A patch of protein surface that mixes charged and oily side chains sets a binder an awkward problem. Covering hydrocarbon is rewarded, but any charge covered along with it loses water and needs a partner in return. The site here was such a patch, formed by helices and loops of a YgjP-like metallopeptidase domain-containing protein from Actinomycetes, and the binder was a nanobody. All structures and binding outcomes below were computed, not measured.

The target sequence: MRRMLDRLAAKEQRRRPSDEGLLERANELSARYLDNRARPVSVRWVENQHHRWGSCTPDHGTIRISTRLRGMPAWVVDYVIMHELVHLLVPSHGPRFWALVENYPRAERARGFLEGFSMASNGAAEDSGAPEEW

The starting nanobody: QVQLVESGGGLVQAGGTLKLSCAASGSISNLIQLAWYRQAPGKQRELVASILDDGLTYYADSVKGRFTISKDNAENTLYLRMNSLKPEDTAVYYCKAMIEEKGRAYRYWGQGTQVTVSS

This is the structural model for those sequences.
Amino acid sequence: MRRMLDRLAAKEQRRRPSDEGLLERANELSARYLDNRARPVSVRWVENQHHRWGSCTPDHGTIRISTRLRGMPAWVVDYVIMHELVHLLVPSHGPRFWALVENYPRAERARGFLEGFSMASNGAAEDSGAPEEW
Amino acid sequence: QVQLVESGGGLVQAGGTLKLSCAASGSISNLIQLAWYRQAPGKQRELVASILDDGLTYYADSVKGRFTISKDNAENTLYLRMNSLKPEDTAVYYCKAMIEEKGRAYRYWGQGTQVTVSS
Repeated sequence: MRRMLDRLAAKEQRRRPSDEGLLERANELSARYLDNRARPVSVRWVENQHHRWGSCTPDHGTIRISTRLRGMPAWVVDYVIMHELVHLLVPSHGPRFWALVENYPRAERARGFLEGFSMASNGAAEDSGAPEEW
Repeated sequence: QVQLVESGGGLVQAGGTLKLSCAASGSISNLIQLAWYRQAPGKQRELVASILDDGLTYYADSVKGRFTISKDNAENTLYLRMNSLKPEDTAVYYCKAMIEEKGRAYRYWGQGTQVTVSS
């Protein structure tokens, strides 16, 4: 019993990036898709973001990624990181914001995945407080 | 409504140069982004380069240093100068425009122009 639990914990840890891993990934995505112009100070896993997959405080350069994304495909997590990186450059979800997000090739697929996940979980993922578009 | 017409494609030997043009016409107020995409046979359409309304450019890694995107705002024409062409650049190249209207994004595509790079 204990060995099985230890093996499962080790497996999950190898699949789940740390906060330091998130920052490294964010910098890779910014270099690749945003010409390195989005430079976050920190990217951290957070709980208690039940109304959003991520958030950004542009003035502080801080990005928060919901732990609800754990276990989702890496390209979905990357999309949420991209979404928050673009907030460092463009404050609102206007056409300019989406133009930059769409530099990420899997943006449309990731949006569909997140929308489908939300529909399967609670029937509709709209108007839960102050939701951001994903 | 926006119409996009690409031109300048053709057959070129490896190492060669082509310049693609995309003429935009119609209701093009509040143009946000112009972009070049390409699709090789059996592959998904991929973003090659884009230019935002403030002049910020993006290039895919596969074309950085070889391709240059530019626009002529007076003529509403987007360009892609392609230098040092390789056989893997062979594809249909599509022009895309993103327009803002009442806070919404509308995306328009051209019909495409064939680029073939022989070895």

Residues are numbered sequentially along each chain, not by an antibody scheme. At the outset, the nanobody's D53 and D54 formed salt bridges with target R96, its K96 and R107 with target E102, and its D61 with target R32. Several other binder side chains rested on the target helix running from P95 to N103. Each step made substitutions in the incumbent, the best design up to that point.

The first step was D53->V in CDR2, replacing one of the aspartates paired with target R96. With this substitution, predicted binding weakened. Valine found no lasting contact, and a new hydrogen bond from binder Q33 to the backbone of target A99 evidently did not make up for the lost charge pair.

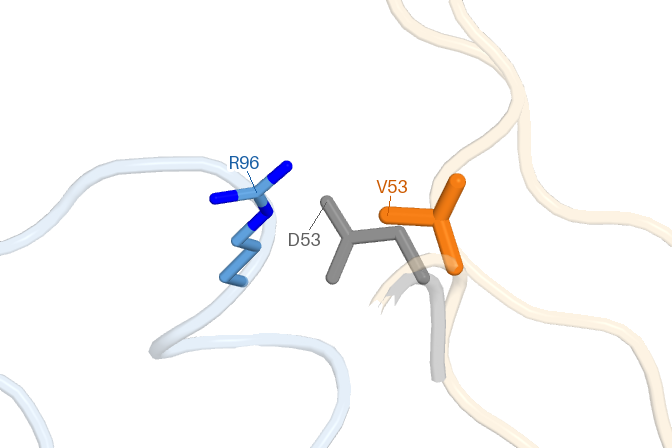
D53->V beside target R96, with the old side chain in gray, the new one in orange and the target in blue. These views use one predicted model apiece and draw its polar contacts as dashes; the text goes by what most predictions agree on, which may be fewer bonds.

Next came D53->F with R107->Y, putting aromatic rings in place of the binder's partners for target R96 and E102. What this variant did to predicted binding was reduce it sharply. No reliable binding arrangement emerged. Losing both salt bridges was a plausible cause, though the blame could not be divided.

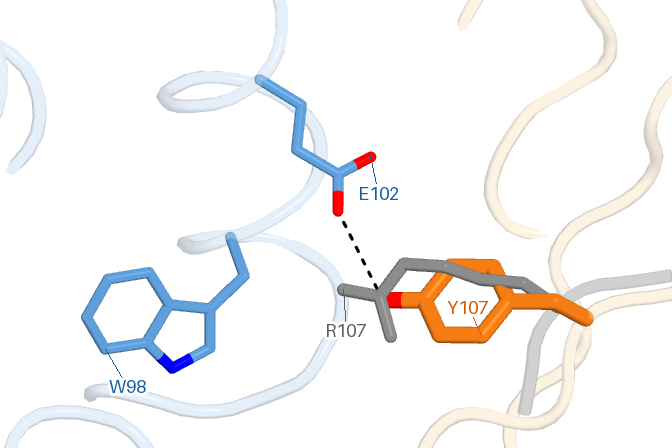
R107->Y with target W98 and E102.

G103->W put a large ring into CDR3, where the glycine had only grazed target P95. The change hurt modelled binding. Tryptophan made no consistent contact with the target, so the loop may have given up glycine's flexibility for nothing.

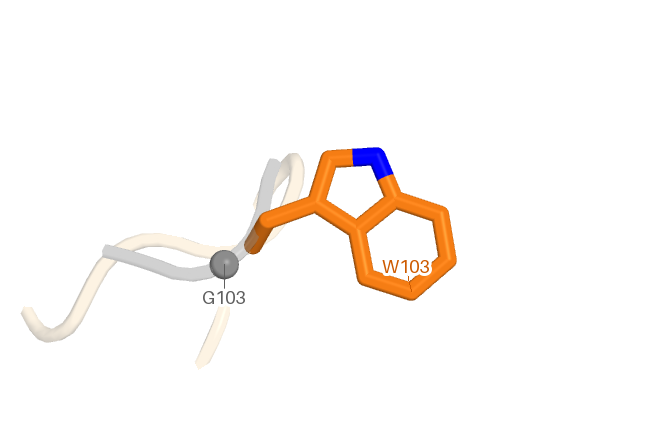
G103->W, with no target residue near enough to draw.

One position along, R104->W replaced another binder residue that just brushed target P95. In terms of predicted binding, it left the nanobody on par with the incumbent, which stayed. The tryptophan's contact was equally faint, suggesting that this side chain lay outside the working interface.

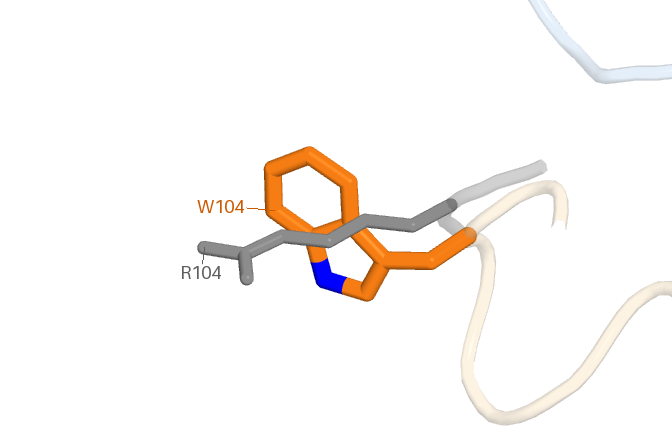
R104->W, with no target residue close enough to show.

Q33->N and D54->V were tried together. The CDR1 glutamine had rested against target A99, and the CDR2 aspartate had paired with target R96. With both in place, the target was predicted to be engaged far worse than by the incumbent. The nanobody could not be placed with confidence. A shorter reach, a missing charge or both could have been responsible.

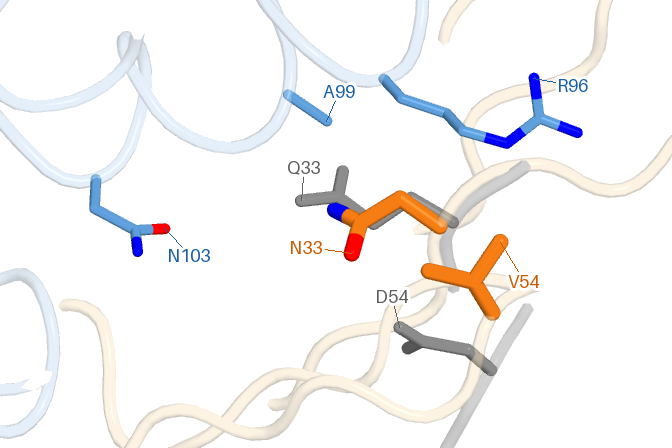
Q33->N and D54->V with target R96, A99 and N103.

L56->M and Y58->M brought two flexible, nonpolar side chains into CDR2. The leucine had lain against target R37, and the tyrosine against target Y33 and N103. The pair increased the nanobody's predicted affinity, and this design became the incumbent.

The binder shifted on the target. Its M56 only skimmed R37, while its M58 settled against L34, D35 and L100. Binder Q33 gained hydrogen bonds to target N103 and the A99 backbone, and framework Y37 gained one to the backbone of target E102, although binder K96 lost its salt bridge to that glutamate. Exchanging a rigid ring for a pliable chain may have allowed better seating, but neither substitution was tested alone.

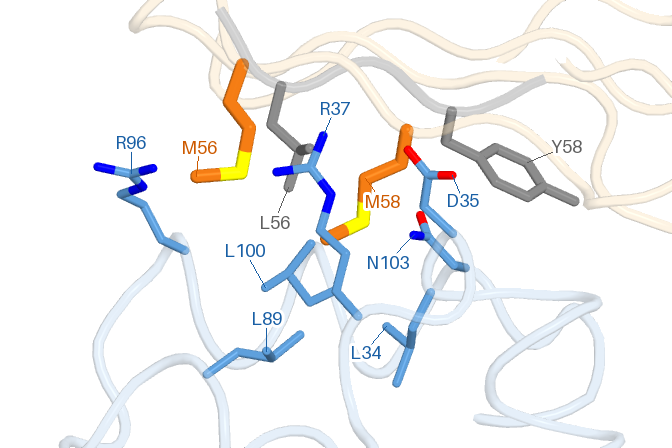
Y58->M and L56->M with target residues including L34, D35, R37 and L100.

K102->R swapped one positive side chain for another at a CDR3 position with no stable target contact. Predicted binding held steady, and the incumbent was kept. Arginine found no partner either, so the interface presumably had little way to tell them apart.

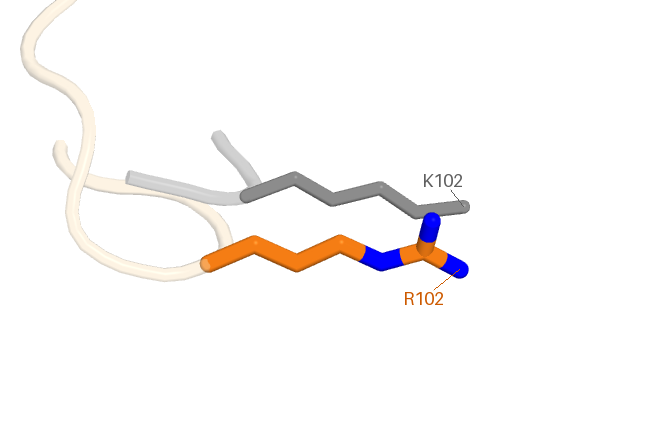
K102->R, with no target residue within drawing range.

D54->Q exchanged the aspartate that leaned on target R96 and paired with its charge for a longer, neutral amide. The effect on computed binding was a large drop. Glutamine made no persistent contact, and the nanobody moved. Its I32 met target R96 and its M56 met target L34 and L100, but the recently gained hydrogen bonds of binder Q33 and Y37 disappeared. The salt bridge had probably been holding the wider interface in register.

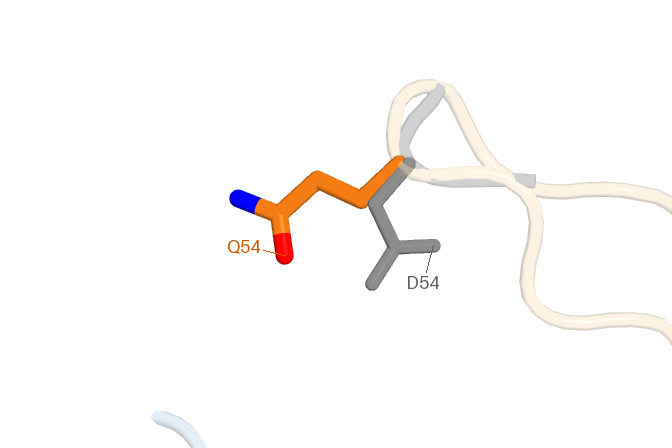
D54->Q, with the old binder laid onto the new pose and no target residue close enough to draw.

S50->E lengthened and charged a small CDR2 residue that had made only glancing contact with target N103. The change badly hurt predicted binding. Glutamate did form a hydrogen bond to N103, but binder Q33 lost its bonds to target A99 and N103, and binder Y37 lost its bond to target E102. The newcomer seemed to crowd out a better network, perhaps while burying an unpaired charge.

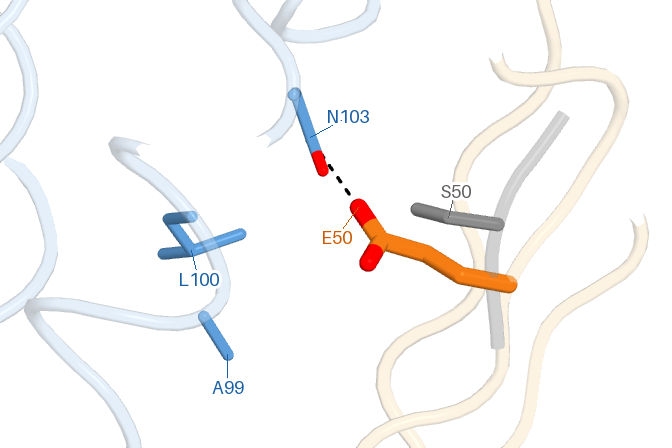
S50->E with target A99, L100 and N103.

M58->K replaced the methionine nestled against target L34, D35 and L100 with a similarly long chain ending in a positive charge. For binding, this was predicted to make the nanobody far inferior to the incumbent. No trustworthy pose was found. Target D35 might have offered a partner, but placing a charge among leucines and near target R37 probably cost too much.

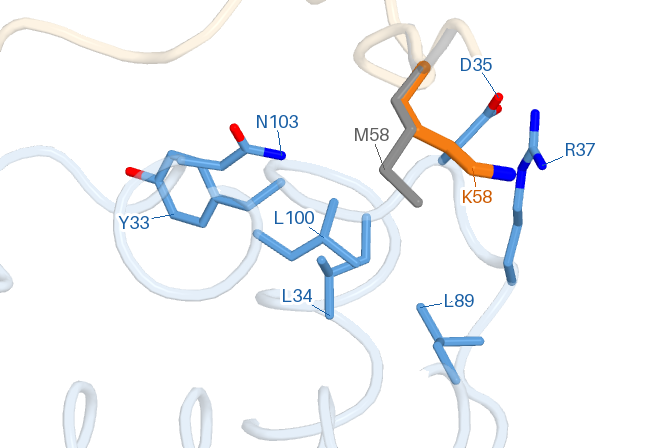
M58->K laid onto the earlier design's pose, with target residues including L34, D35, R37 and L100.

L52->F enlarged a CDR2 side chain that had been resting on target L100. With phenylalanine in place, the modelled target was engaged better, and the substitution was carried forward. The ring spread across R96, A99 and L100 on the target helix, and binder M58 now reached target R37. Broader nonpolar coverage apparently outweighed the loss of the hydrogen bond from binder Q33 to target A99.

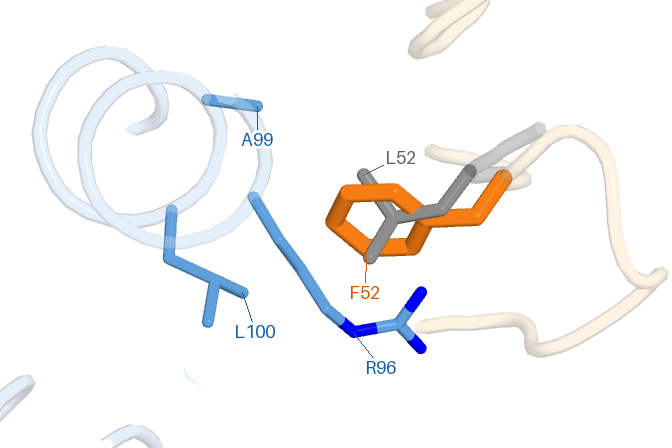
L52->F with target R96, A99 and L100.

Y59->W altered a CDR2 residue whose link to the target was a backbone hydrogen bond to D35. The change greatly decreased predicted affinity. That bond survived, and binder D53, M56 and E100 even gained contacts with target R96, R37 and P95, respectively. However, binder Y37 lost its hydrogen bond to the backbone of target N103 and its packing against N103 and P105. The larger ring may have tilted the framework away.

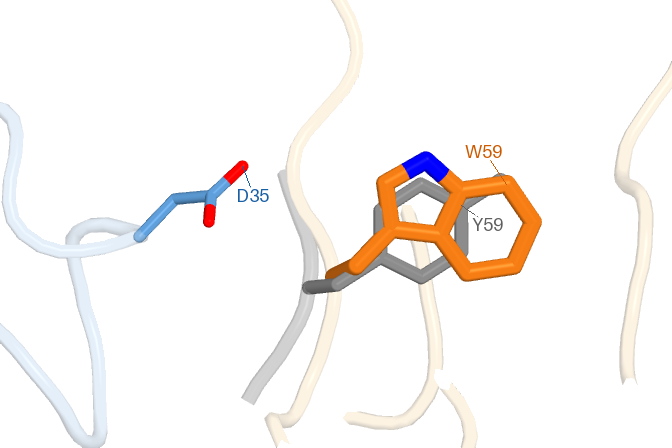
Y59->W beside target D35.

A105->L extended a CDR3 alanine that had begun on target P95 but by now had no steady contact. With leucine there, predicted binding improved, giving a new incumbent. The longer side chain reached target P95 and W98, whose rings offered the kind of hydrocarbon surface that leucine covers well.

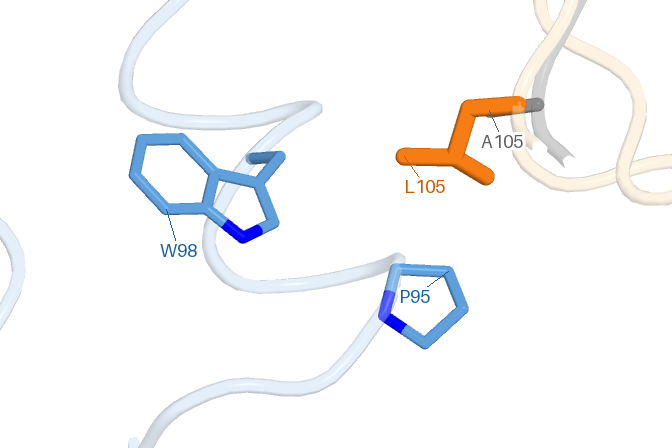
A105->L with target P95 and W98.

T57->Y and L105->Y followed. The binder's threonine had made a backbone hydrogen bond to target R37, and its leucine had covered target P95 and W98. What the pair did to modelled binding was reduce it. Both tyrosines kept their predecessors' contacts, while binder M98 traded target E102 for W98. These contacts did not explain the decline or show which substitution caused it.

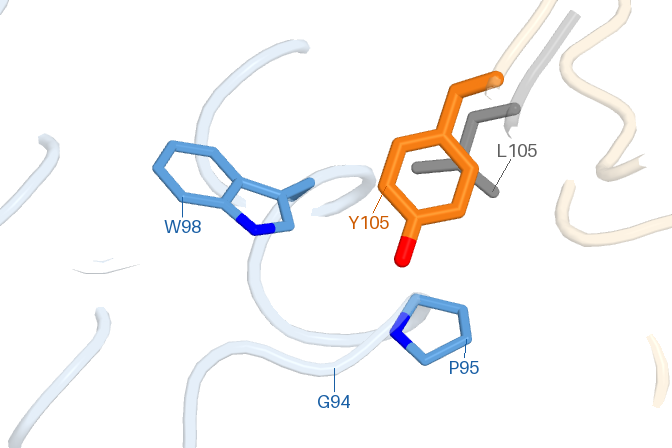
L105->Y with target G94, P95 and W98.

M58->I put a branched hydrocarbon where the binder's methionine touched target L34, D35, R37 and L100. The change was neutral for predicted binding, so methionine stayed. Isoleucine met the same residues, and binder M56 came to rest on R37. Nonpolar character seemed to matter more here than exact shape.

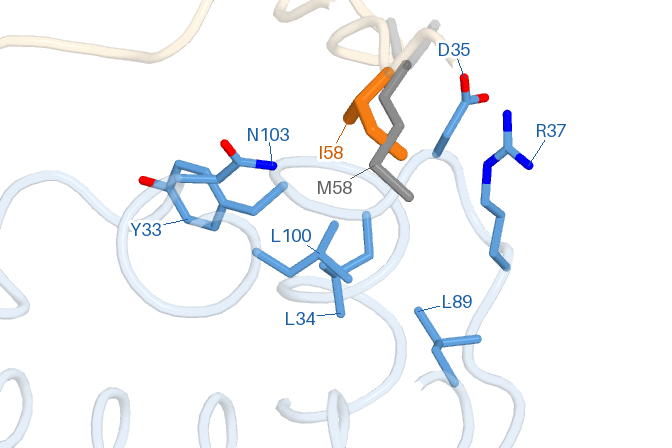
M58->I with target residues including L34, D35, R37 and L100.

D54->V and R107->D together neutralized the binder's partner for target R96 and reversed the charge of its partner for target E102. In terms of expected binding, they left the nanobody far below the incumbent. No dependable complex emerged. The result fitted the earlier sensitivity of binder position 54, and an aspartate facing E102 may have added repulsion.

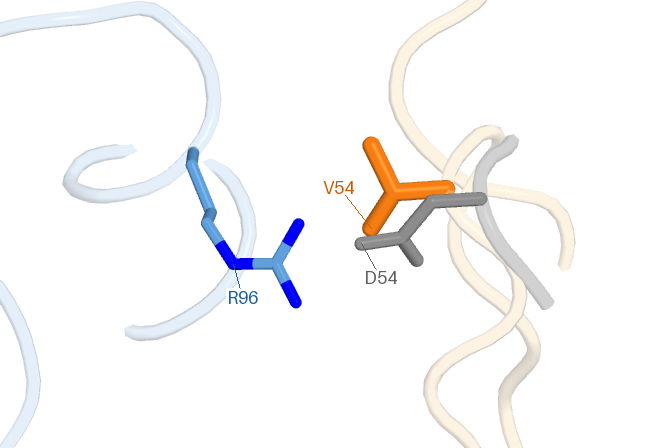
D54->V laid onto the earlier design's pose, beside target R96.

M58->L offered another branched replacement for the methionine lying on target L34, D35, R37 and L100. With leucine in place, the target was predicted to be engaged about as well as by the incumbent, which was retained. Leucine kept D35 and R37 but let go of L34 and L100, while binder K64 moved against D35. The position appeared to tolerate some variation in packing among uncharged aliphatic chains.

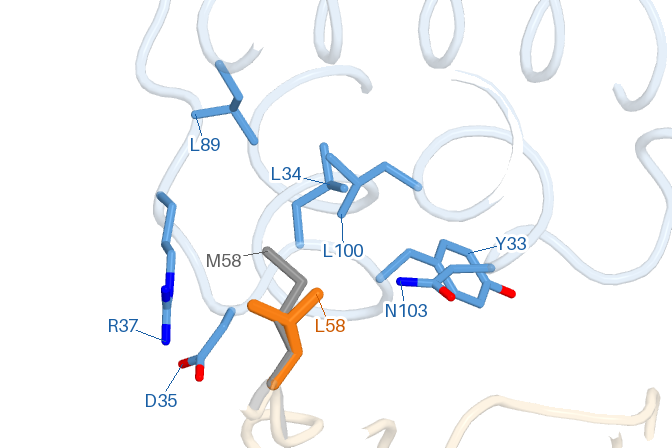
M58->L with target residues including L34, D35, R37 and L100.

F52->D and R107->K replaced the binder's ring over target R96, A99 and L100 with a small acid, and its arginine at target E102 with a lysine. The pair steeply decreased predicted affinity. The prediction settled on no credible pose. Since lysine preserved the charge, stripping the nonpolar cover from the helix was the likelier cause, though the two were not separated.

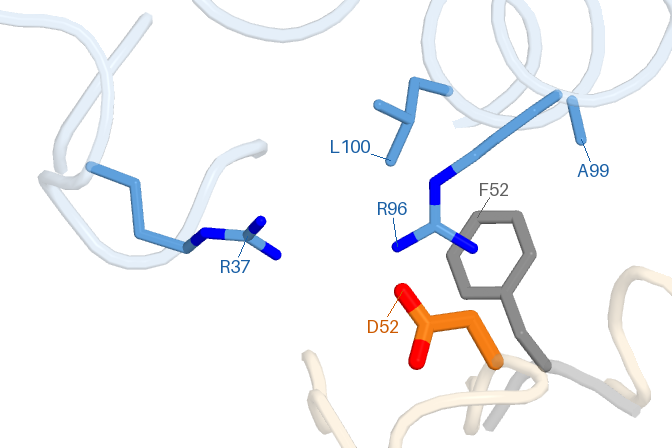
F52->D with target R37, R96, A99 and L100.

The best design overall carried L52->F, L56->M, Y58->M and A105->L. It had a confidently modelled interface and was predicted to bind far better than the starting nanobody.

Its sequence: QVQLVESGGGLVQAGGTLKLSCAASGSISNLIQLAWYRQAPGKQRELVASIFDDGMTMYADSVKGRFTISKDNAENTLYLRMNSLKPEDTAVYYCKAMIEEKGRLYRYWGQGTQVTVSS

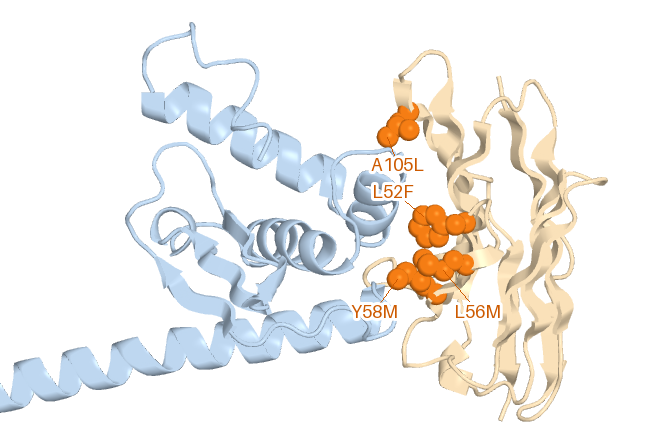
The final complex, with the target in pale blue, the binder in pale orange and the side chains that differ from the start as orange spheres.

For this target, the predictions favored nonpolar coverage held in place by well-positioned charges. On the binder, that meant phenylalanine at 52 across target R96, A99 and L100, leucine at 105 against target P95 and W98, and methionine, isoleucine or leucine at 58 beside the target's L34 to R37 loop. Binder D54, paired with target R96, was the clearest charged anchor. Binder R107 at target E102 also looked worth keeping, though it was never changed alone.

The favored design also relied on polar contacts, with binder Q33 bonded to target N103, binder Y37 to the backbone of target E102 and N103, and the backbones of binder T57 and Y59 to target R37 and D35. The predictions argued against removing the charge at binder position 54, placing lysine at 58 or glutamate at 50, and enlarging 59 to tryptophan. Added bulk at binder positions 102 to 104, which scarcely reached the target, brought no predicted benefit.